A binding site that mixes grease with charge poses a double problem: a binder must cover the hydrocarbon without stranding nearby carboxylates away from water. On stage 0 sporulation protein F, a two-component response regulator from Bacillaceae, the site consists of helices rich in leucine and isoleucine, with acidic residues on and beside them. The binder is a nanobody, numbered sequentially along its chain, as is the target. Every structure and outcome here comes from prediction, and none from experiment.

Target sequence: MVILVVDDEIGIRLLLEDILSHEGFTVITAENGKEALKQIEIHSIDLMMLDYKLPIIDGIEVVQHLHKNNCGIPVILMSGLIETASEKTENFPQVKSLLEKPFDIQKVVQLVKDILAKSS

Starting nanobody: QVQLQESGGGLVQAGGSLRLSCAASGTSFIILVSGWYRQAPGKERELVAGIGIFGGTKYADSVKGRFTISRDNAKNTVYLQMNSLKPEDTAVYYCAVMAQLLSGETAYYDYWGQGTQVTVSS

A model of the two together, with the target as the first chain:
Amino acid sequence: MVILVVDDEIGIRLLLEDILSHEGFTVITAENGKEALKQIEIHSIDLMMLDYKLPIIDGIEVVQHLHKNNCGIPVILMSGLIETASEKTENFPQVKSLLEKPFDIQKVVQLVKDILAKSS
Amino acid sequence: QVQLQESGGGLVQAGGSLRLSCAASGTSFIILVSGWYRQAPGKERELVAGIGIFGGTKYADSVKGRFTISRDNAKNTVYLQMNSLKPEDTAVYYCAVMAQLLSGETAYYDYWGQGTQVTVSS
């Protein structure tokens, strides 16, 4: 199972990569939306953890790209402004959950497992 | 609350070695990620090395093979062993951690040290 983590904060990418790799997932990272879209083309991604606020191409633009291209990759959208992110993405079925920052690390692992279990 | 104290900086000749230490103190916390960052004059702060709670590491390309990050969980201390130092490694080096406080909320928080100067002379 391959998880793409997209966040411009190095600490968040390392935290999520370390935790999820420990759980047995393969983790790929991207620091902006443009890099994320490249990784989606190169790799078979099973789940994307996507920061709402990103440089270059932001998180909602990534979700819009998935929708436009009929890409069914499930997305966990991460945001410090959960209500705004919810409003901007409520019409995109790719967004399976919203995760408020800062988040509970134990809940993140369970959320990922729950979403991946439903997709298989 | 978590407080960070860096040590081990200084002046060293090119080709030399230094070992930086960052000790974390405070009440009831778990360190999730530790990292060393550096900022040279006129440049933006950049990650040098990071280490996660389960031992996963990342290094900047410019330091791979020369620098090693490690940690001693019993001392809540993270180390940066810097070998084969070059003048371009001259910077203020900052320790940073992401920590989860064991009392109250289970979210993570970022803490930063005040920095230690590393100067590499040619």
């Amino acid at each position: 199972m391959v998880i793409l983590v997209v966040d411009d904060e190095i600490g968040i990418r390392l935290l999520l990569e370390d935790i999820l790799s420990h759980e047995g997932f393969t983790v790929i990272t991207a620091e902006n939306g443009k890099e994320a879209l490249k990784q989606i083309e190169i790799h078979s991604i099973d789940l994307m953890m996507l920061d709402y606020k990103l440089p270059i191409i932001d998180g909602i633009e990534v979700v819009q790209h998935l929708h436009k291209n009929n890409c069914g990759i499930p997305v966990i959208l991460m945001s410090g402004l959960i209500e705004t992110a919810s409003e901007k993405t409520e019409n995109f079925p790719q967004v399976k959950s919203l995760l408020e920052k800062p988040f509970d690390i134990q809940k993140v692992v369970q959320l990922v497992k729950d979403i991946l279990a439903k997709s298989s | 609350q978590v407080q960070l104290q860096e040590s081990g900086g200084g002046l060293v000749q090119a080709g030399g070695s230094l070992r930086l230490s960052c000790a974390a103190s405070g009440t009831s916390f778990i360190i999730l990620v530790s990292g060393w960052y550096r900022q040279a004059p006129g440049k933006e702060r950049e990650l040098v090395a990071g280490i996660g709670i389960f031992g996963g590491t990342k290094y900047a390309d410019s330091v791979k093979g020369r620098f090693t990050i490690s940690r001693d969980n019993a001392k809540n201390t993270v180390y940066l062993q810097m070998n084969s130092l070059k003048p371009e490694d001259t910077a203020v080096y900052y320790c940073a951690v992401m920590a989860q406080l064991l009392s109250g909320e289970t979210a993570y928080y970022d803490y930063w040290g005040q920095g230690t100067q590393v100067t590499v002379s040619s």

In the starting model, the binder's CDR1 rests on the target's Leu14, Leu15 and Ile105. The CDR2 backbone hydrogen-bonds to target Asp18, and CDR3 covers the target's Ile12, Pro102 and Phe103. Each step makes substitutions in the incumbent, the best design so far, and is compared with it.

## Step 1: Across the three loops

Leu32Lys, Gly50Asp, Thr106Ile and Tyr108Phe together rank far lower. No reliable pose emerges, so only the old contacts offer clues. Lysine puts a charge where leucine lay against the target's Leu15 and Ile105, and isoleucine cannot reproduce threonine's hydrogen bond to target Asp104. Either could be costly.

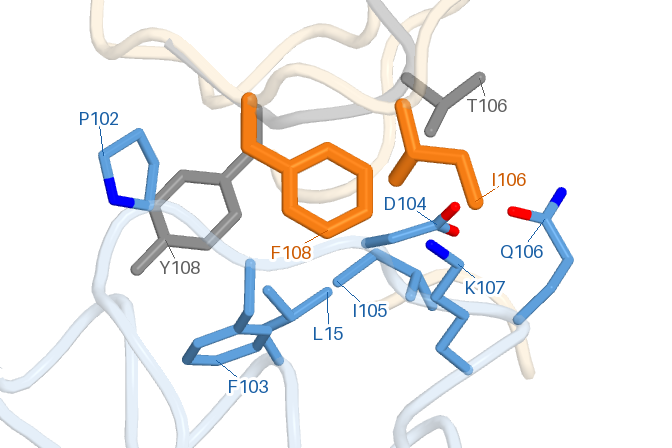
Tyr108Phe and Thr106Ile, laid onto the earlier pose near target Pro102, Phe103 and Asp104, with old side chains gray, new ones orange and target residues blue. These views use one predicted model apiece and draw its polar contacts as dashes; the description keeps to bonds found in a majority of the models.

## Step 2: Polar groups in CDR1 and CDR2

Val33Gln, Ile51Ser and Gly52Asn are predicted to impair binding severely. The complex cannot be modelled with confidence. The binder's Val33 sat on target Leu14 and Leu15, which offer a glutamine side chain nothing to hydrogen-bond with, while Ile51 and Gly52 only grazed the target.

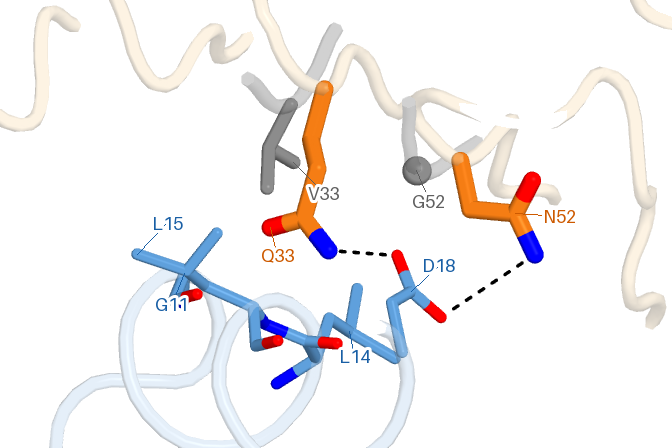
Val33Gln and Gly52Asn, with target Leu14, Leu15 and Asp18.

## Step 3: Glycines in CDR2

With Gly50Gln and Gly55Thr, predicted affinity decreases sharply. Again the pose is uncertain. These glycines only brushed the target's Leu14 and Asp18, respectively, but light contact need not mean spare room: a new side chain may crowd the interface or reshape the loop.

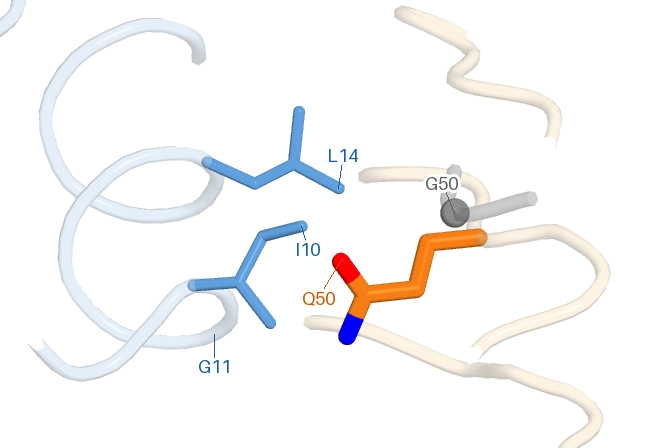
Gly50Gln, with target Ile10, Gly11 and Leu14.

## Step 4: Histidines and a glycine

Phe54His, Ala107Gly and Asp110His yield a better predicted binder, which becomes the incumbent. His54 keeps phenylalanine's backbone hydrogen bond to target Asp18 and its packing on Asp18, Ile19 and His22, and its polar ring may suit those mixed surroundings. Gly107 gives up alanine's packing on target Pro102. His110 hydrogen-bonds to target Glu9, where aspartate made no lasting contact. Removing a negative charge near an acidic residue is a plausible gain, though these substitutions are not tested separately.

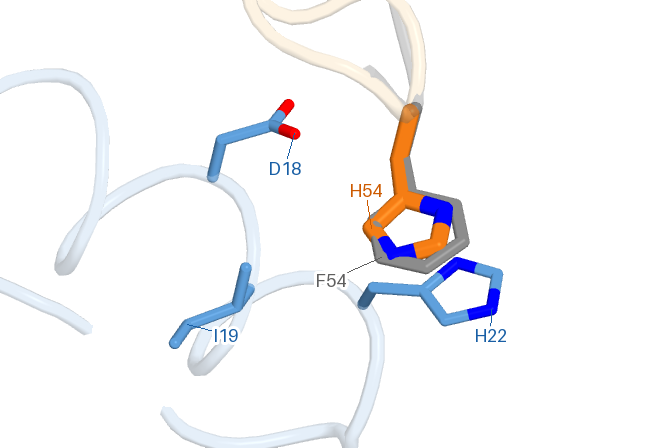
Phe54His, with target Asp18, Ile19 and His22.

## Step 5: Along CDR2

Gly50Ser, Ile51Tyr and Ile53Gln are predicted to destabilize the complex greatly. Ser50 now packs on target Leu14, Tyr51 has no steady contact, and Gln53 retains the backbone bond to target Asp18. However, the binder's Gly56 loses its bond to Asp18, and His54 stops packing on it. The loop seems to shift, at a cost that new packing on the target's leucines does not repay.

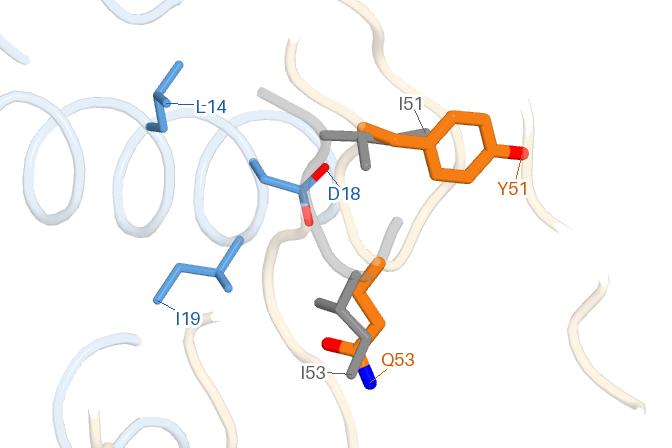
Ile53Gln and Ile51Tyr, with target Leu14, Asp18 and Ile19.

## Step 6: Aromatic rings at 32 and 56

Leu32Tyr and Gly56Phe rank far higher, and both are carried forward. Tyr32 covers the same target residues as leucine did, Leu15 and Ile105, with a broader surface. Phe56 keeps the backbone bond to target Asp18 and adds packing on Glu17 and Asp18.

CDR3 also settles closer: the binder's Met98 gains packing on target Leu15 and Ile105, and its Gln100 hydrogen-bonds to target Asp104. Some of the benefit may therefore be indirect.

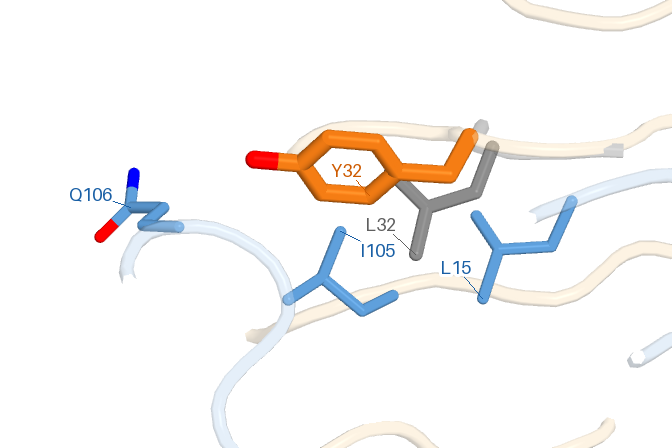
Leu32Tyr, with target Leu15, Ile105 and Gln106.

## Step 7: Charges in CDR2 and CDR3

Gly52Lys, His54Asp and His110Arg make a much poorer predicted binder. It has no dependable pose. Arginine could in principle pair with target Glu9, as histidine did. But Asp54 would bring a negative charge up to target Asp18, and Lys52 needs room where glycine skimmed Leu14 and Asp18.

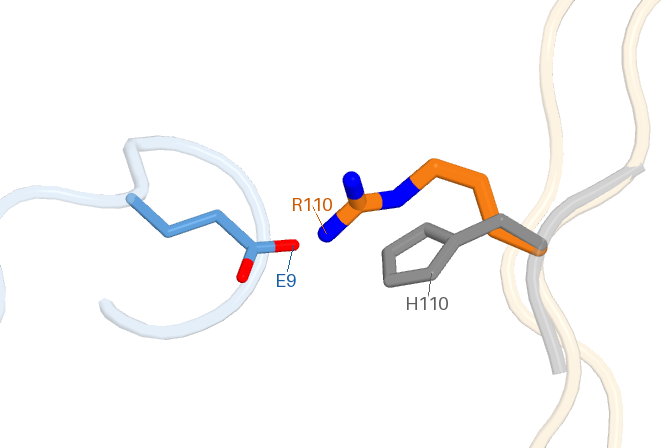
His110Arg, laid onto the earlier pose beside target Glu9.

## Step 8: Neighbors at 52 and 53

Predicted affinity decreases steeply with Gly52Glu and Ile53Phe. The model finds no convincing placement. Ile53 bonded to target Asp18 through its backbone, which phenylalanine could also do. Glutamate at 52 might repel Asp18, but asparagine and lysine there also accompanied large losses, so space or loop shape is the more consistent suspect.

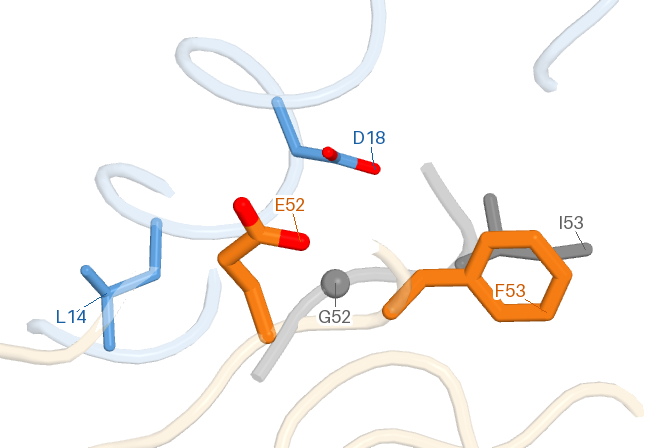
Gly52Glu and Ile53Phe, with target Leu14 and Asp18.

## Step 9: Both tyrosines and CDR2

Tyr32Phe, Gly50Asp, Ile51Leu and Tyr108Val rank lower. Phe32 keeps tyrosine's contacts and adds target Ile19, while Asp50 presses a carboxylate against target Leu14 and Leu51 stays marginal. Val108 makes a backbone hydrogen bond with target Phe103 and still reaches Ile105, but gives up the ring's packing on Ile12, Pro102 and Phe103. Lost hydrophobic cover and an awkward charge are both possible causes.

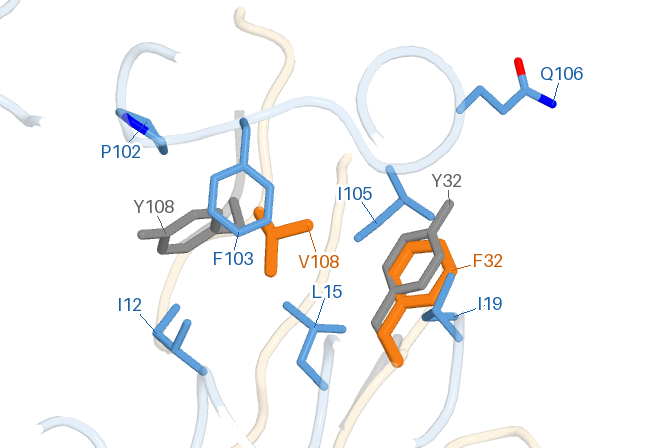
Tyr108Val and Tyr32Phe, with target Ile12, Leu15, Pro102, Phe103 and Ile105.

## Step 10: Bulk and a proline

Gly52Leu, Gly107Phe and Tyr108Pro are predicted to impair binding heavily. No trustworthy pose remains. Proline removes the ring that covered the target's Ile12, Pro102 and Phe103, and both glycines take on bulky groups. Position 52 has now fared badly with polar, charged and hydrophobic replacements, always alongside other substitutions.

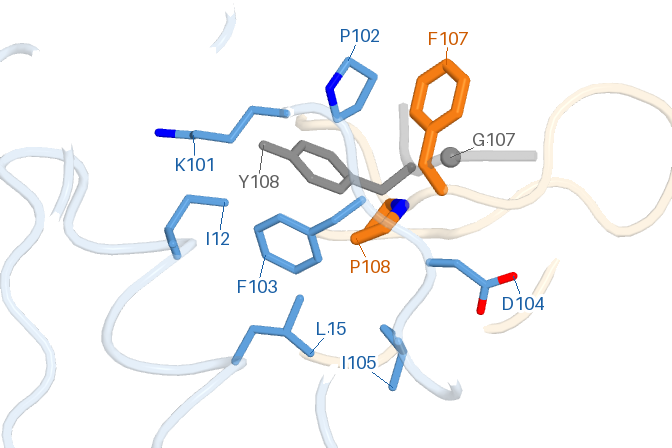
Tyr108Pro and Gly107Phe, with target Ile12, Pro102, Phe103 and Asp104.

## Step 11: The far end of CDR2

Gly55Val, Phe56Tyr and Lys58Asn leave predicted affinity about the same, and the incumbent stays. Val55 and Tyr56 preserve the backbone bonds to target Asp18, and the tyrosine also reaches Ser21. Asn58 loses lysine's salt bridge to target Glu17 and most of its contact with Ile10. That bridge appears dispensable, unless the other changes compensate.

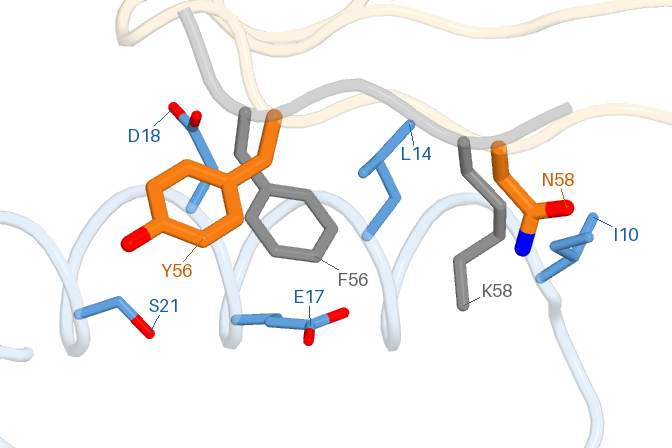
Phe56Tyr and Lys58Asn, with target Ile10, Glu17, Asp18 and Ser21.

## Step 12: Charges at 56 and 100

The combination of Tyr32Leu, Phe56Arg, Gln100Glu and Gly107Ser ranks far lower. Arg56 gains a salt bridge to target Glu17 and a hydrogen bond to Ser21, and Ser107 packs on target Pro102. Gln100, however, had hydrogen-bonded to the target's Asp104 and Ile105 backbone, and Glu100 instead sets like charges side by side. With leucine back at 32, the binder's Met98 also leaves target Leu15 and Ile105. These losses probably outweigh the new polar contacts.

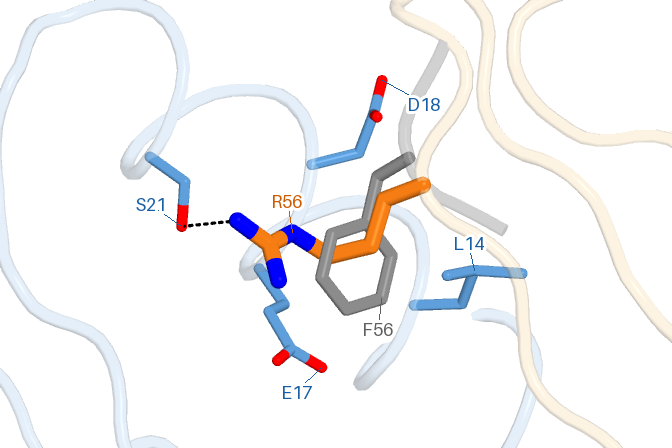
Phe56Arg, with target Leu14, Glu17, Asp18 and Ser21.

## Step 13: Large side chains at 50 and 107

Gly50Arg and Gly107Phe are predicted to destabilize the complex substantially. The pose is again unresolved. The glycines lay lightly against the target's Leu14 and its Pro102 to Asp104 loop, respectively, and either large replacement could obstruct that approach.

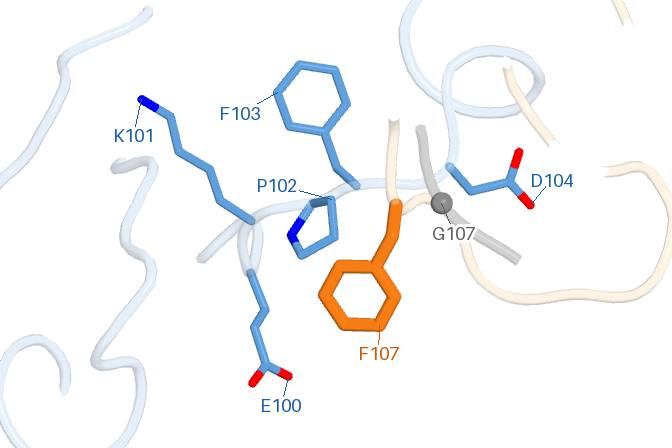
Gly107Phe, laid onto the earlier pose beside target Pro102, Phe103 and Asp104.

## Step 14: A more hydrophobic CDR3

Gly55Met, Thr106Val, Gly107Pro and Tyr108Phe give a far poorer predicted binder. Met55 keeps the backbone bond to target Asp18, and Pro107 packs on target Pro102. Val106 loses threonine's contact with Asp104, and Phe108 trades the target's Ile12 and Pro102 for Leu15. The unchanged binder residue Gln100 also lets go of Asp104, suggesting that CDR3 has slipped out of place.

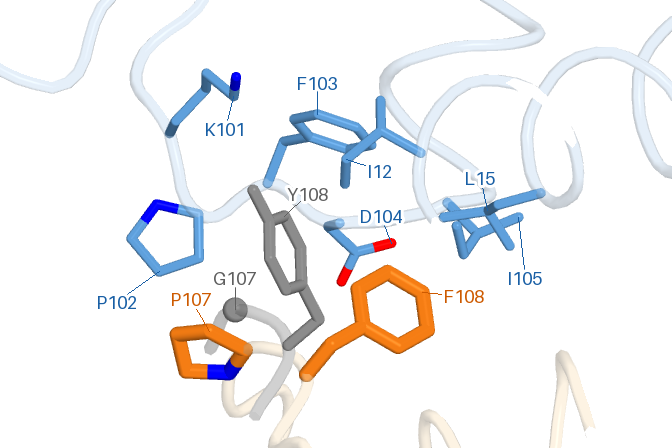
Tyr108Phe and Gly107Pro, with target Ile12, Leu15, Pro102 and Phe103.

## Step 15: Different rings at 32 and 108

For Ile30Val, Tyr32Trp, Gly55Ala and Tyr108His, predicted affinity decreases greatly. Val30 loses a faint contact with target Gln106, and Ala55 keeps its bond to Asp18. Trp32 extends to target Ile19 and Gln106, whereas His108 no longer covers Pro102. The binder's Met98 and Gln100 both lose their hold on target Ile105, so the larger ring may gain its contacts at its neighbors' expense.

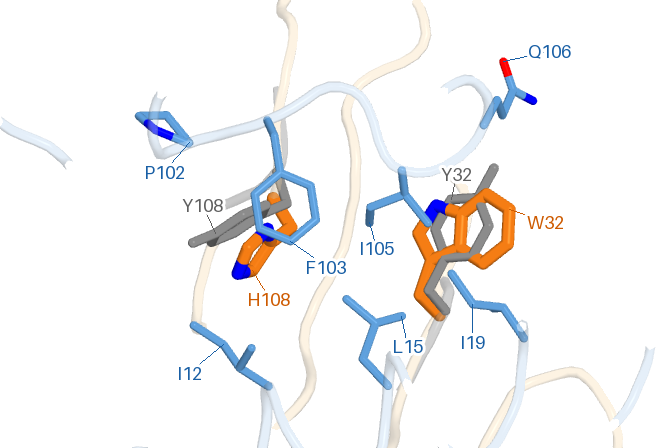
Tyr108His and Tyr32Trp, with target Ile12, Ile19, Pro102, Ile105 and Gln106.

## Step 16: Alanines and a proline

Ser34Ala, Phe56Ala, Thr106Pro and Tyr109Ala are predicted to improve binding, and this design takes over as incumbent. Ala56 keeps the backbone bond and packing at target Asp18 but leaves Glu17, and the binder's Lys58 loses its salt bridge there. Pro106 packs on target Asp104 as threonine did. Positions 34 and 109 have no steady target contact before or after. The contacts do not explain the gain, although proline might stiffen CDR3 in a useful shape.

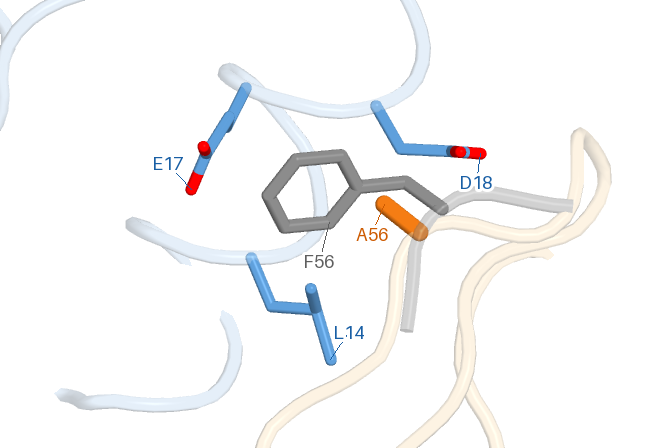
Phe56Ala, with target Leu14, Glu17 and Asp18.

## Step 17: Small aliphatic changes

Tyr32Ile, Gly50Ala, Ile53Leu and Ala56Gly produce a poorer predicted binder. Ile32 still meets target Leu15 and Ile105, Ala50 grazes Leu14, and Leu53 and Gly56 keep their bonds to Asp18, though Gly56 no longer packs on it. Elsewhere, the binder's Val33 leaves target Leu14, Met98 leaves Ile12, and Gly55 loses its bond to Asp18. The fit appears to loosen across all three loops.

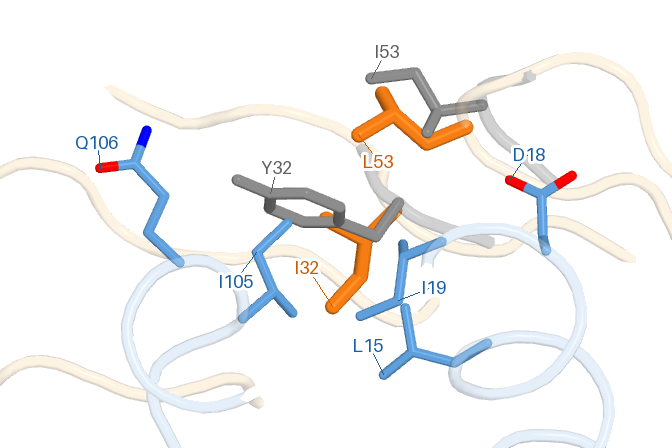
Tyr32Ile and Ile53Leu, with target Leu15, Asp18 and Ile105.

## Step 18: Positions 32, 99 and 110

With Tyr32Leu, Ala99Val and His110Asp, the design ranks far lower. Leu32 retains contact with target Leu15 and Ile105, and position 99 has no steady contact either way. Asp110 restores a negative charge where histidine by now only brushes target Glu9. The binder's Gln100 loses its hydrogen bonds to Asp104 and Ile105, and Tyr108 loses its backbone bond to Phe103. As in step 12, leucine at 32 accompanies a weakened CDR3, hinting that tyrosine supports that loop.

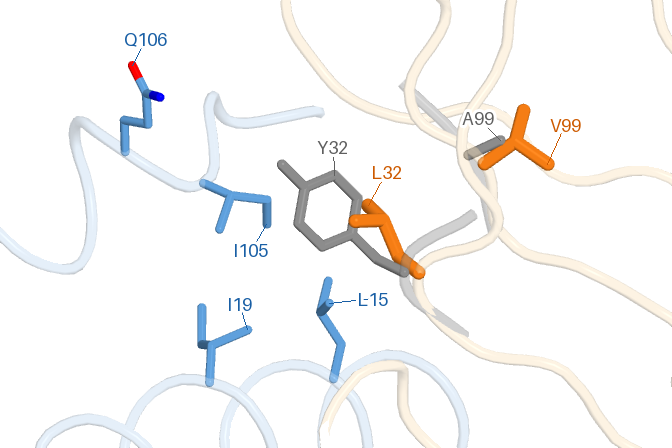
Tyr32Leu and Ala99Val, with target Leu15, Ile19 and Ile105.

## What the target wants

The best design comes from step 16. It ranks far higher than the start and has a confidently predicted interface, carrying Leu32Tyr, Ser34Ala, Phe54His, Gly56Ala, Thr106Pro, Ala107Gly, Tyr109Ala and Asp110His.

Final nanobody: QVQLQESGGGLVQAGGSLRLSCAASGTSFIIYVAGWYRQAPGKERELVAGIGIHGATKYADSVKGRFTISRDNAKNTVYLQMNSLKPEDTAVYYCAVMAQLLSGEPGYAHYWGQGTQVTVSS

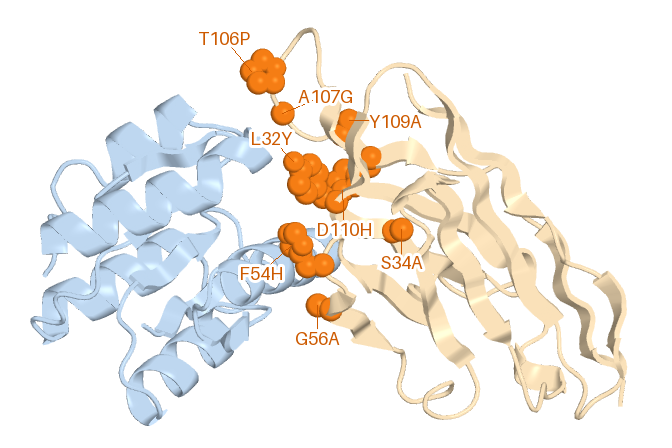
The whole final complex, with the target pale blue, the binder pale orange and side chains that differ from the start as orange spheres.

Substitutions always came in groups, so preferences at single positions are inferences. The predictions favor close hydrophobic cover: the binder's Tyr32, Val33 and Met98 over target Leu15 and its neighbors, framework Leu47 on target Ile10, and the binder's Tyr108 across target Ile12, Pro102, Phe103 and Ile105.

They also favor meeting the target's acids with neutral hydrogen-bond donors. The backbone of binder residues 53 to 56 holds target Asp18, with a ring at 54 and no need for a large side chain at 56. The binder's Gln100 engages target Asp104 and the Ile105 backbone, while salt bridges to Glu17 appear optional.

On this evidence, it is best to keep glycine at binder positions 50 and 52, and to avoid bulk at 107, replacements for the tyrosines at 32 and 108, and negative charge at 54, 100 and 110.